A phenylalanine right behind the N-terminal methionine is the only aromatic residue at this site on the target, a GntR family transcriptional regulator from Planococcaceae. Around it lie leucines, a proline, several serines and a scattering of charges.

The target sequence is MFIRLYEEDERDLYVQLTDEIIRLMAEGTLKDGDELPSIRSLASSLQVNVKTVQASYQKLADEGYIVQRKKARAVVDRSHFDQAAWEAKWRRLLRQFQHECRATGQSEHDTLQRLQRDVQKEENL

The starting design, a 73-residue minibinder, is GLRAEAAAAMRELREALREAGGLSPEIEELARDAFAFYRYLQANPDLDPADEKFFYRSVTDEVRRLVEEVRQQ

The two are predicted to dock like this:
Amino acid sequence: MFIRLYEEDERDLYVQLTDEIIRLMAEGTLKDGDELPSIRSLASSLQVNVKTVQASYQKLADEGYIVQRKKARAVVDRSHFDQAAWEAKWRRLLRQFQHECRATGQSEHDTLQRLQRDVQKEENL
Amino acid sequence: GLRAEAAAAMRELREALREAGGLSPEIEELARDAFAFYRYLQANPDLDPADEKFFYRSVTDEVRRLVEEVRQQ
């Protein structure tokens, strides 16, 4: 399946699905104005609970990646994307990363370089 | 169309796999998943147009990337 979900992953399924849909947007498979599949159809194709897809679509909407519409399909629409909220989220996550590096004696710089190389290798598979 | 592009991508994947001398376990799993999902799409011919567009475009894009990975190994 082009969307890959793993029960053994530490993340809940709806978080994994959200991340996979963002990946499709990042890769250009989903573009602005594109309609997402119906919740039932996606749940059927992925063999997951409808509530998992509902939660993922809600999270995508809350984060400003899509617009859910009454009696119409959800669409990729980032015109209401909240840049300030997005930056605040990532600033908080970066601060948490910094605290954990200091608490464990890890160099922030070396850790980021290593992680960036690891991500690059995975993308080149 | 969308279905023809997916069929062409699947044919390219079959050819690339035949030509390969060996496959990593990860590539084997991706190929197996691609074939399984393509069979699912063929078994569901009456998809709503928006669902059809999403699924066929997604599988085509993924399979084309997989073909390149197989051929570059």
């Amino acid at each position: 399946m082009f969307i890959r979900l793993y029960e053994e992953d530490e993340r809940d399924l709806y978080v994994q699905l959200t991340d996979e849909i963002i990946r499709l947007m990042a890769e250009g498979t989903l573009k602005d104005g594109d309609e997402l599949p119906s919740i039932r159809s996606l749940a059927s194709s992925l063999q997951v609970n409808v509530k998992t897809v509902q939660a993922s679509y809600q999270k995508l909407a809350d984060e400003g990646y899509i617009v859910q519409r009454k009696k119409a399909r959800a669409v990729v629409d980032r015109s209401h994307f909240d840049q300030a909220a997005w930056e605040a989220k990532w600033r908080r996550l970066l601060r948490q990363f910094q605290h954990e590096c200091r608490a464990t004696g890890q160099s922030e710089h070396d850790t980021l370089q290593r992680l960036q190389r690891d991500v690059q290798k995975e993308e080149n598979l | 169309g969308l279905r023809a592009e997916a069929a062409a991508a699947m044919r390219e994947l079959r050819e690339a796999l035949r030509e390969a001398g060996g496959l990593s376990p990860e590539i084997e799993e991706l190929a197996r998943d691609a074939f399984a999902f393509y069979r699912y799409l063929q078994a569901n011919p009456d998809l709503d147009p928006a669902d059809e567009k999403f699924f066929y475009r997604s599988v085509t894009d993924e399979v084309r990337r997989l073909v390149e990975e197989v051929r570059q190994q």

The binder meets the target with helix 2, helix 3 and the loop between them. Every structure and every effect on binding described here comes from computation, not experiment.

The first step pairs F37A in helix 2 with S58N in helix 3, and computed binding holds level. Both positions lose the target's F2 and rest against its M1, while F2 trades the binder's F54 and F55 for D33 and A34. That rearrangement may offset the missing ring. The starting design remains the incumbent.

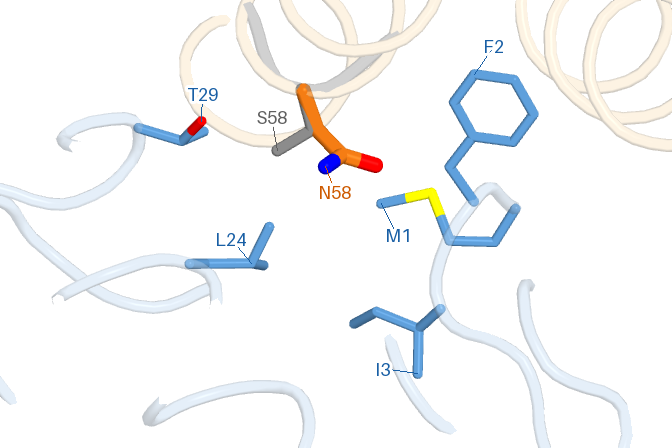
S58N, with the old side chain in gray, the new in orange, and target residues M1, F2, I3, L24 and T29 in blue. Here and below, any dashes link polar atoms that lie close in one sampled model; only those that persist from model to model count as bonds in the text.

With F55M and D61N, both in helix 3, computed binding goes down. N61 keeps the hydrogen bond to target T29. F55, however, lay against target F2, P37, S41, L42 and S45, and methionine reaches only the serines, so lost hydrophobic packing is the likelier cause.

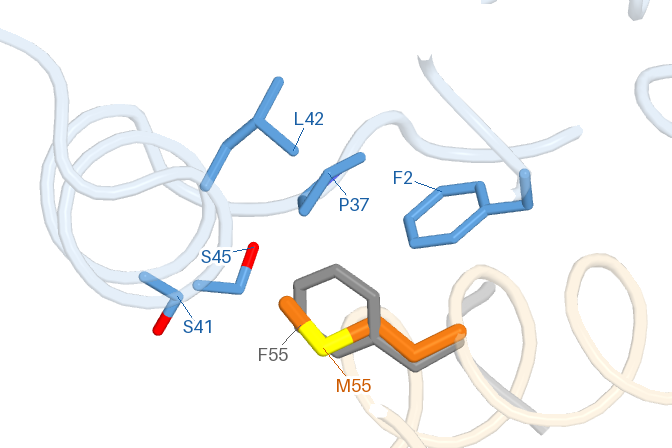
F55M beside target F2, P37, S41, L42 and S45.

F37M with R65V is predicted to be deleterious. M37 holds target F2 but lets go of M1, and valine gives up the salt bridge from helix 3 to target E27. Either loss could be responsible.

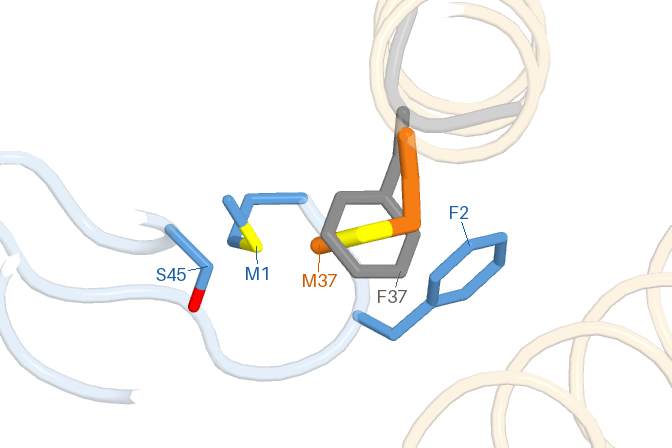
F37M with target M1, F2 and S45.

Next come D33F in helix 2 and D51Q in helix 3, and computed binding drops sharply, leaving no reliable model of the complex. D33 only grazed the target, whereas D51 formed hydrogen bonds to target S41 and the S38 backbone, plus a salt bridge to R73. A neutral, longer glutamine probably suits that network poorly, though the substitutions are not tested apart.

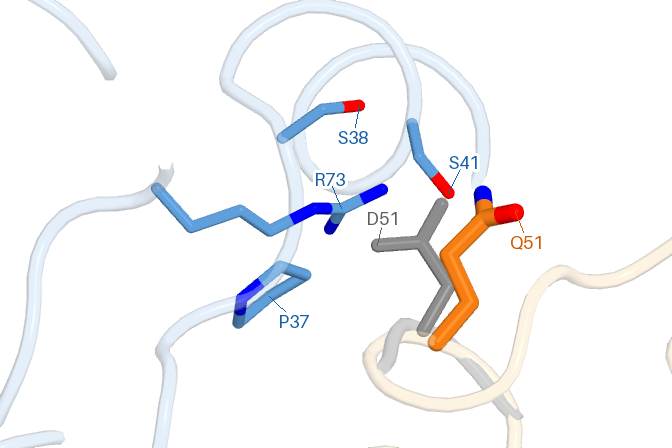
D51Q, overlaid on the earlier design's pose, among target P37, S38, S41 and R73.

E69R, near the end of helix 3, is predicted to be neutral. Neither side chain makes a lasting contact with the target. Elsewhere, target F2 moves from the binder's phenylalanines to A34 and V63, which suggests that it has more than one acceptable seat.

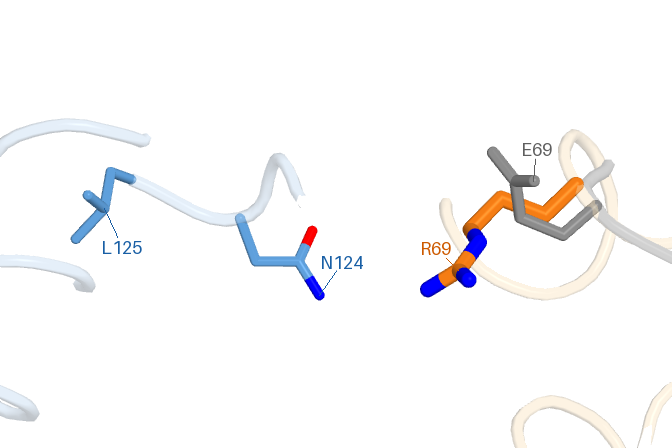
E69R with target N124 and L125.

V59E in helix 3 sends computed binding far down, and the binder can no longer be placed with confidence. V59 has no stable target partner, so lost contacts do not explain this. Plausibly the substitution puts a charge where the binder's core or the interface needs a nonpolar group.

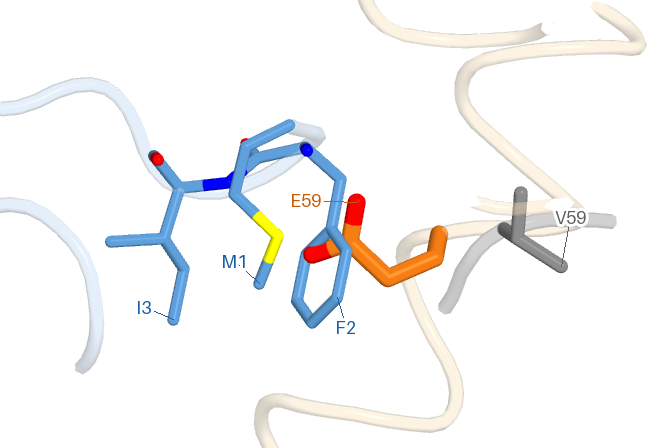
V59E, superposed on the earlier design's pose, with target M1, F2 and I3.

Combining L30E in helix 2 with E69R leaves computed binding about where it was. The binder's E30 leans on target R4 as the leucine did, and R69 now touches the target's C-terminal L125 and hydrogen-bonds to its backbone, for no evident net gain.

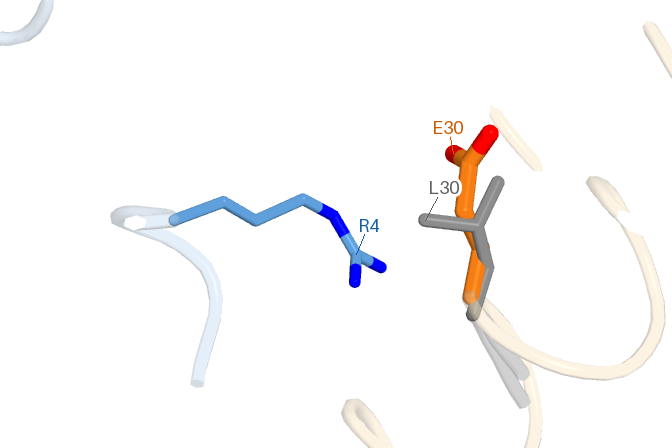
L30E next to target R4.

F37L together with F54N is predicted to be strongly deleterious, and the bound arrangement becomes uncertain. In the incumbent, F54 extends from helix 3 onto the target's F2, L24, L30 and P37. A small polar amide should cover that greasy patch badly, although losing the F37 ring beside target M1 and F2 may contribute.

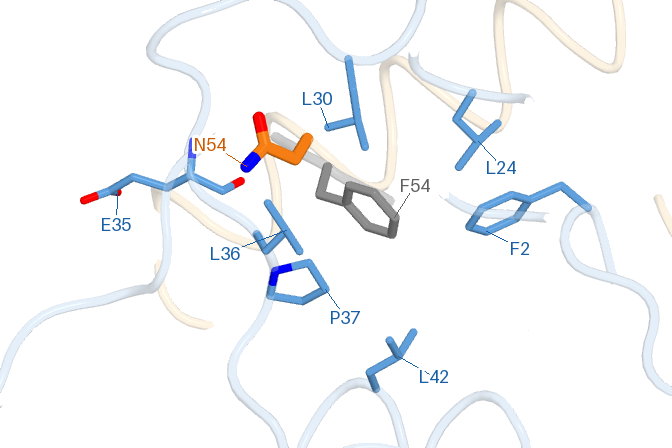
F54N, laid onto the earlier design's pose, with target residues including F2, L24, L30 and P37.

After R65E and E69L, computed binding falls steeply, again without a trustworthy pose. Reversing the charge at position 65 would turn the salt bridge with target E27 into a repulsion. That seems a better explanation than replacing E69, which has no steady partner on the target.

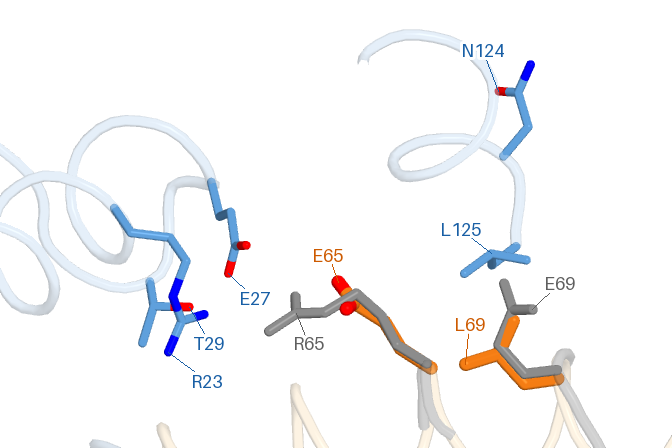
R65E and E69L with target R23, E27, T29, N124 and L125.

With S58Y, computed binding goes up. Serine touched only target F2; tyrosine spans F2, I3 and L24 and hydrogen-bonds to the I3 backbone, so its ring and hydroxyl both appear to find a use. The binder's A34 and V59 also meet F2, while a few contacts lapse, including the salt bridge from binder K53 to target D34. This variant becomes the incumbent.

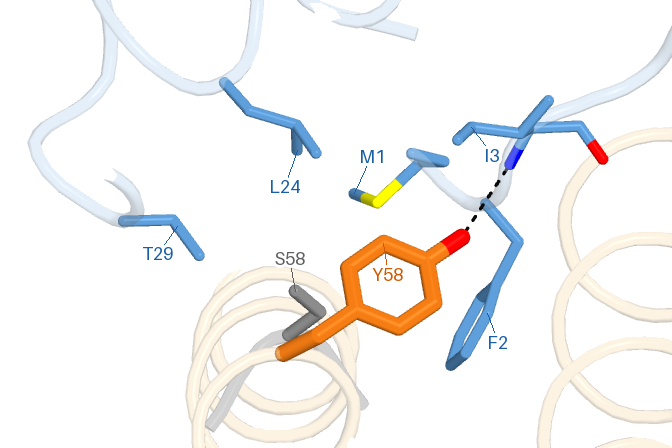
S58Y amid target M1, F2, I3, L24 and T29.

On that background, Y58W plus R65H is predicted to be highly deleterious. Tryptophan keeps target I3 and L24 but loses F2 and the backbone hydrogen bond. Histidine only brushes target E27, where arginine made a salt bridge and a backbone hydrogen bond. Both substitutions may share the cost.

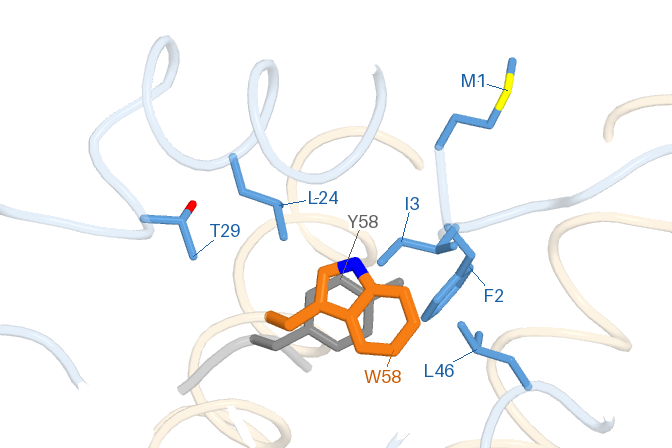
Y58W with target M1, F2, I3, L24, T29 and L46.

E29D in helix 2 and L66V in helix 3 are together predicted to be beneficial. The shorter aspartate gives up a salt bridge to target R4 and now scarcely reaches it, V66 just skims target M1 where leucine had no steady contact, and binder F37 picks up target S45. These contacts do not readily explain the gain. Both substitutions join Y58 in the incumbent.

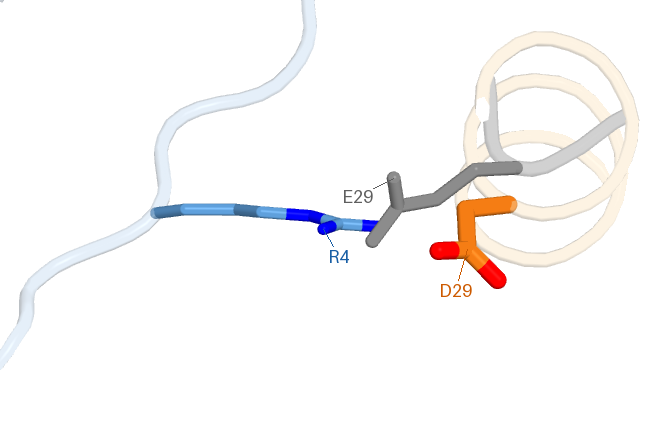
E29D next to target R4.

The step combining D29S and R57L brings computed binding down a long way. Serine loses only a marginal contact with target R4. In helix 3, leucine still rests on target T29 but cannot replace the salt bridge to D34, which seems to matter more than relieving the like charge near target K31.

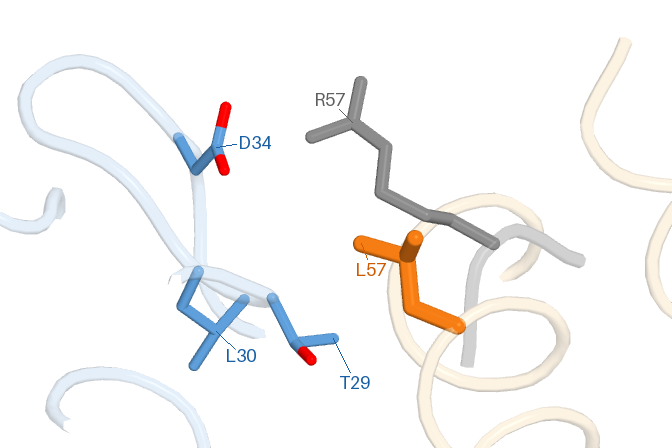
R57L with target T29, L30 and D34.

For V59E with R65Q, the prediction is severely deleterious, and no dependable complex emerges. V59 now lies against target F2, an unwelcoming neighbor for a carboxylate, and glutamine cannot form the salt bridge to target E27. V59E alone was very costly earlier, so it may suffice here.

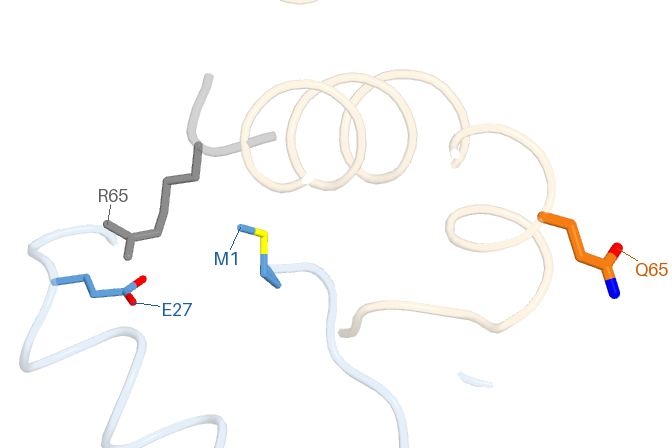
R65Q with target M1 and E27.

V59F makes little difference to computed binding. The ring contacts target F2 as valine did, although binder F37 loses target S45 and Y40 loses its hydrogen bond to target S44. Position 59 apparently tolerates bulk much better than negative charge. The incumbent keeps valine.

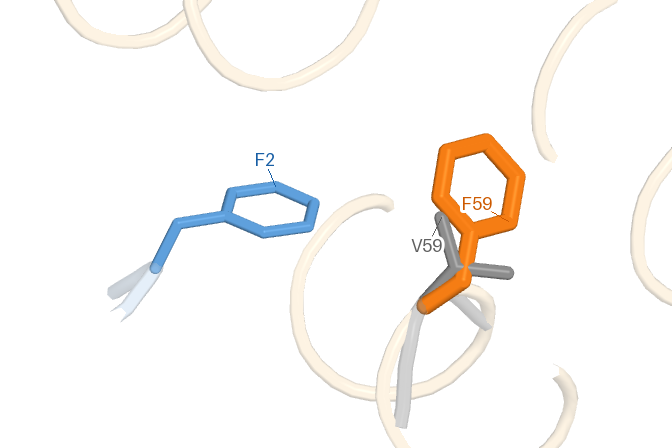
V59F beside target F2.

D29L and R57G take computed binding down. Leucine settles against target R4, but glycine abandons target T29 and D34 and may loosen helix 3; nearby, Y58 stops packing against target I3 and V59 against F2. Both steps that remove R57 fare badly, which points to its salt bridge, though both also alter position 29.

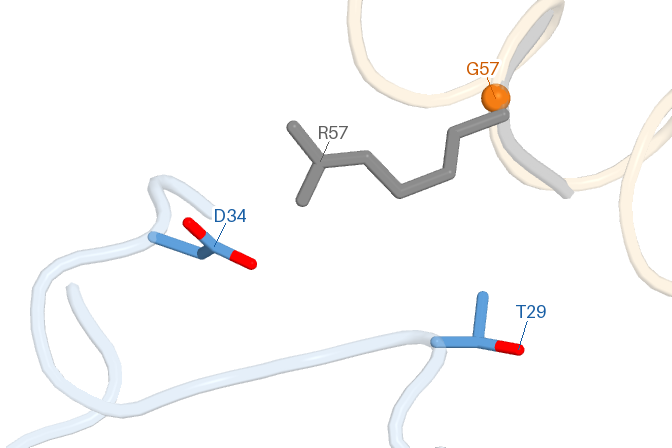
R57G with target T29 and D34.

E62D shortens a helix 3 side chain by one methylene and is predicted to be strongly deleterious. Aspartate retains the packing with target M1 and F2 and the salt bridge to R23, but its backbone hydrogen bond shifts from M1 to F2. Binder F37 loses target S45, Y40 loses its hydrogen bond to target S44, and binder R65 approaches the like charge of target R23. The shorter reach may pull the wider interface out of register.

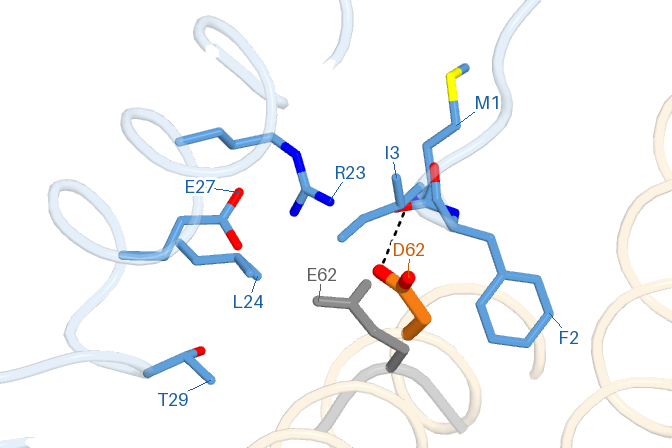
E62D among target M1, F2, I3, R23, L24, E27 and T29.

The best design overall carries E29D, S58Y and L66V, and its computed binding is far above that of the start, with a confidently modelled interface.

Its sequence is GLRAEAAAAMRELREALREAGGLSPEIEDLARDAFAFYRYLQANPDLDPADEKFFYRYVTDEVRRVVEEVRQQ

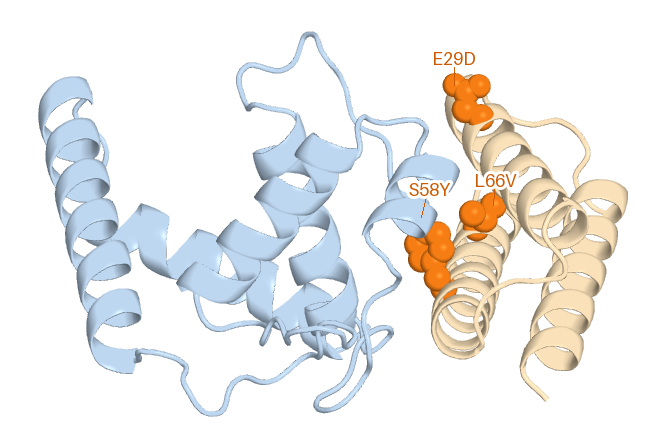
The whole final complex, with the target in pale blue, the binder in pale orange, and the side chains from E29D, S58Y and L66V as orange spheres.

The predictions favor a binder that encloses the target's F2 in nonpolar side chains, here A34, F37, V59 and V63, with a tyrosine at 58 that extends to target I3 and L24 and bonds to the backbone. Aromatic rings at binder positions 54 and 55 cover the patch around target P37. Around this center they favor matched charges of suitable length: aspartate at 51 for target S38, S41 and R73, arginine at 57 for D34, glutamate at 62 for R23 and the M1 backbone, and arginine at 65 for E27. The evidence for positions 58, 59 and 62 comes from single substitutions, while that for the others rests on contacts and paired changes.

Binder positions 30 and 69 look more forgiving. What the predictions argue against is a negative charge at 59, a shorter acid at 62 and, less certainly, giving up the rings at 54 and 55 or the charges at 51, 57 and 65.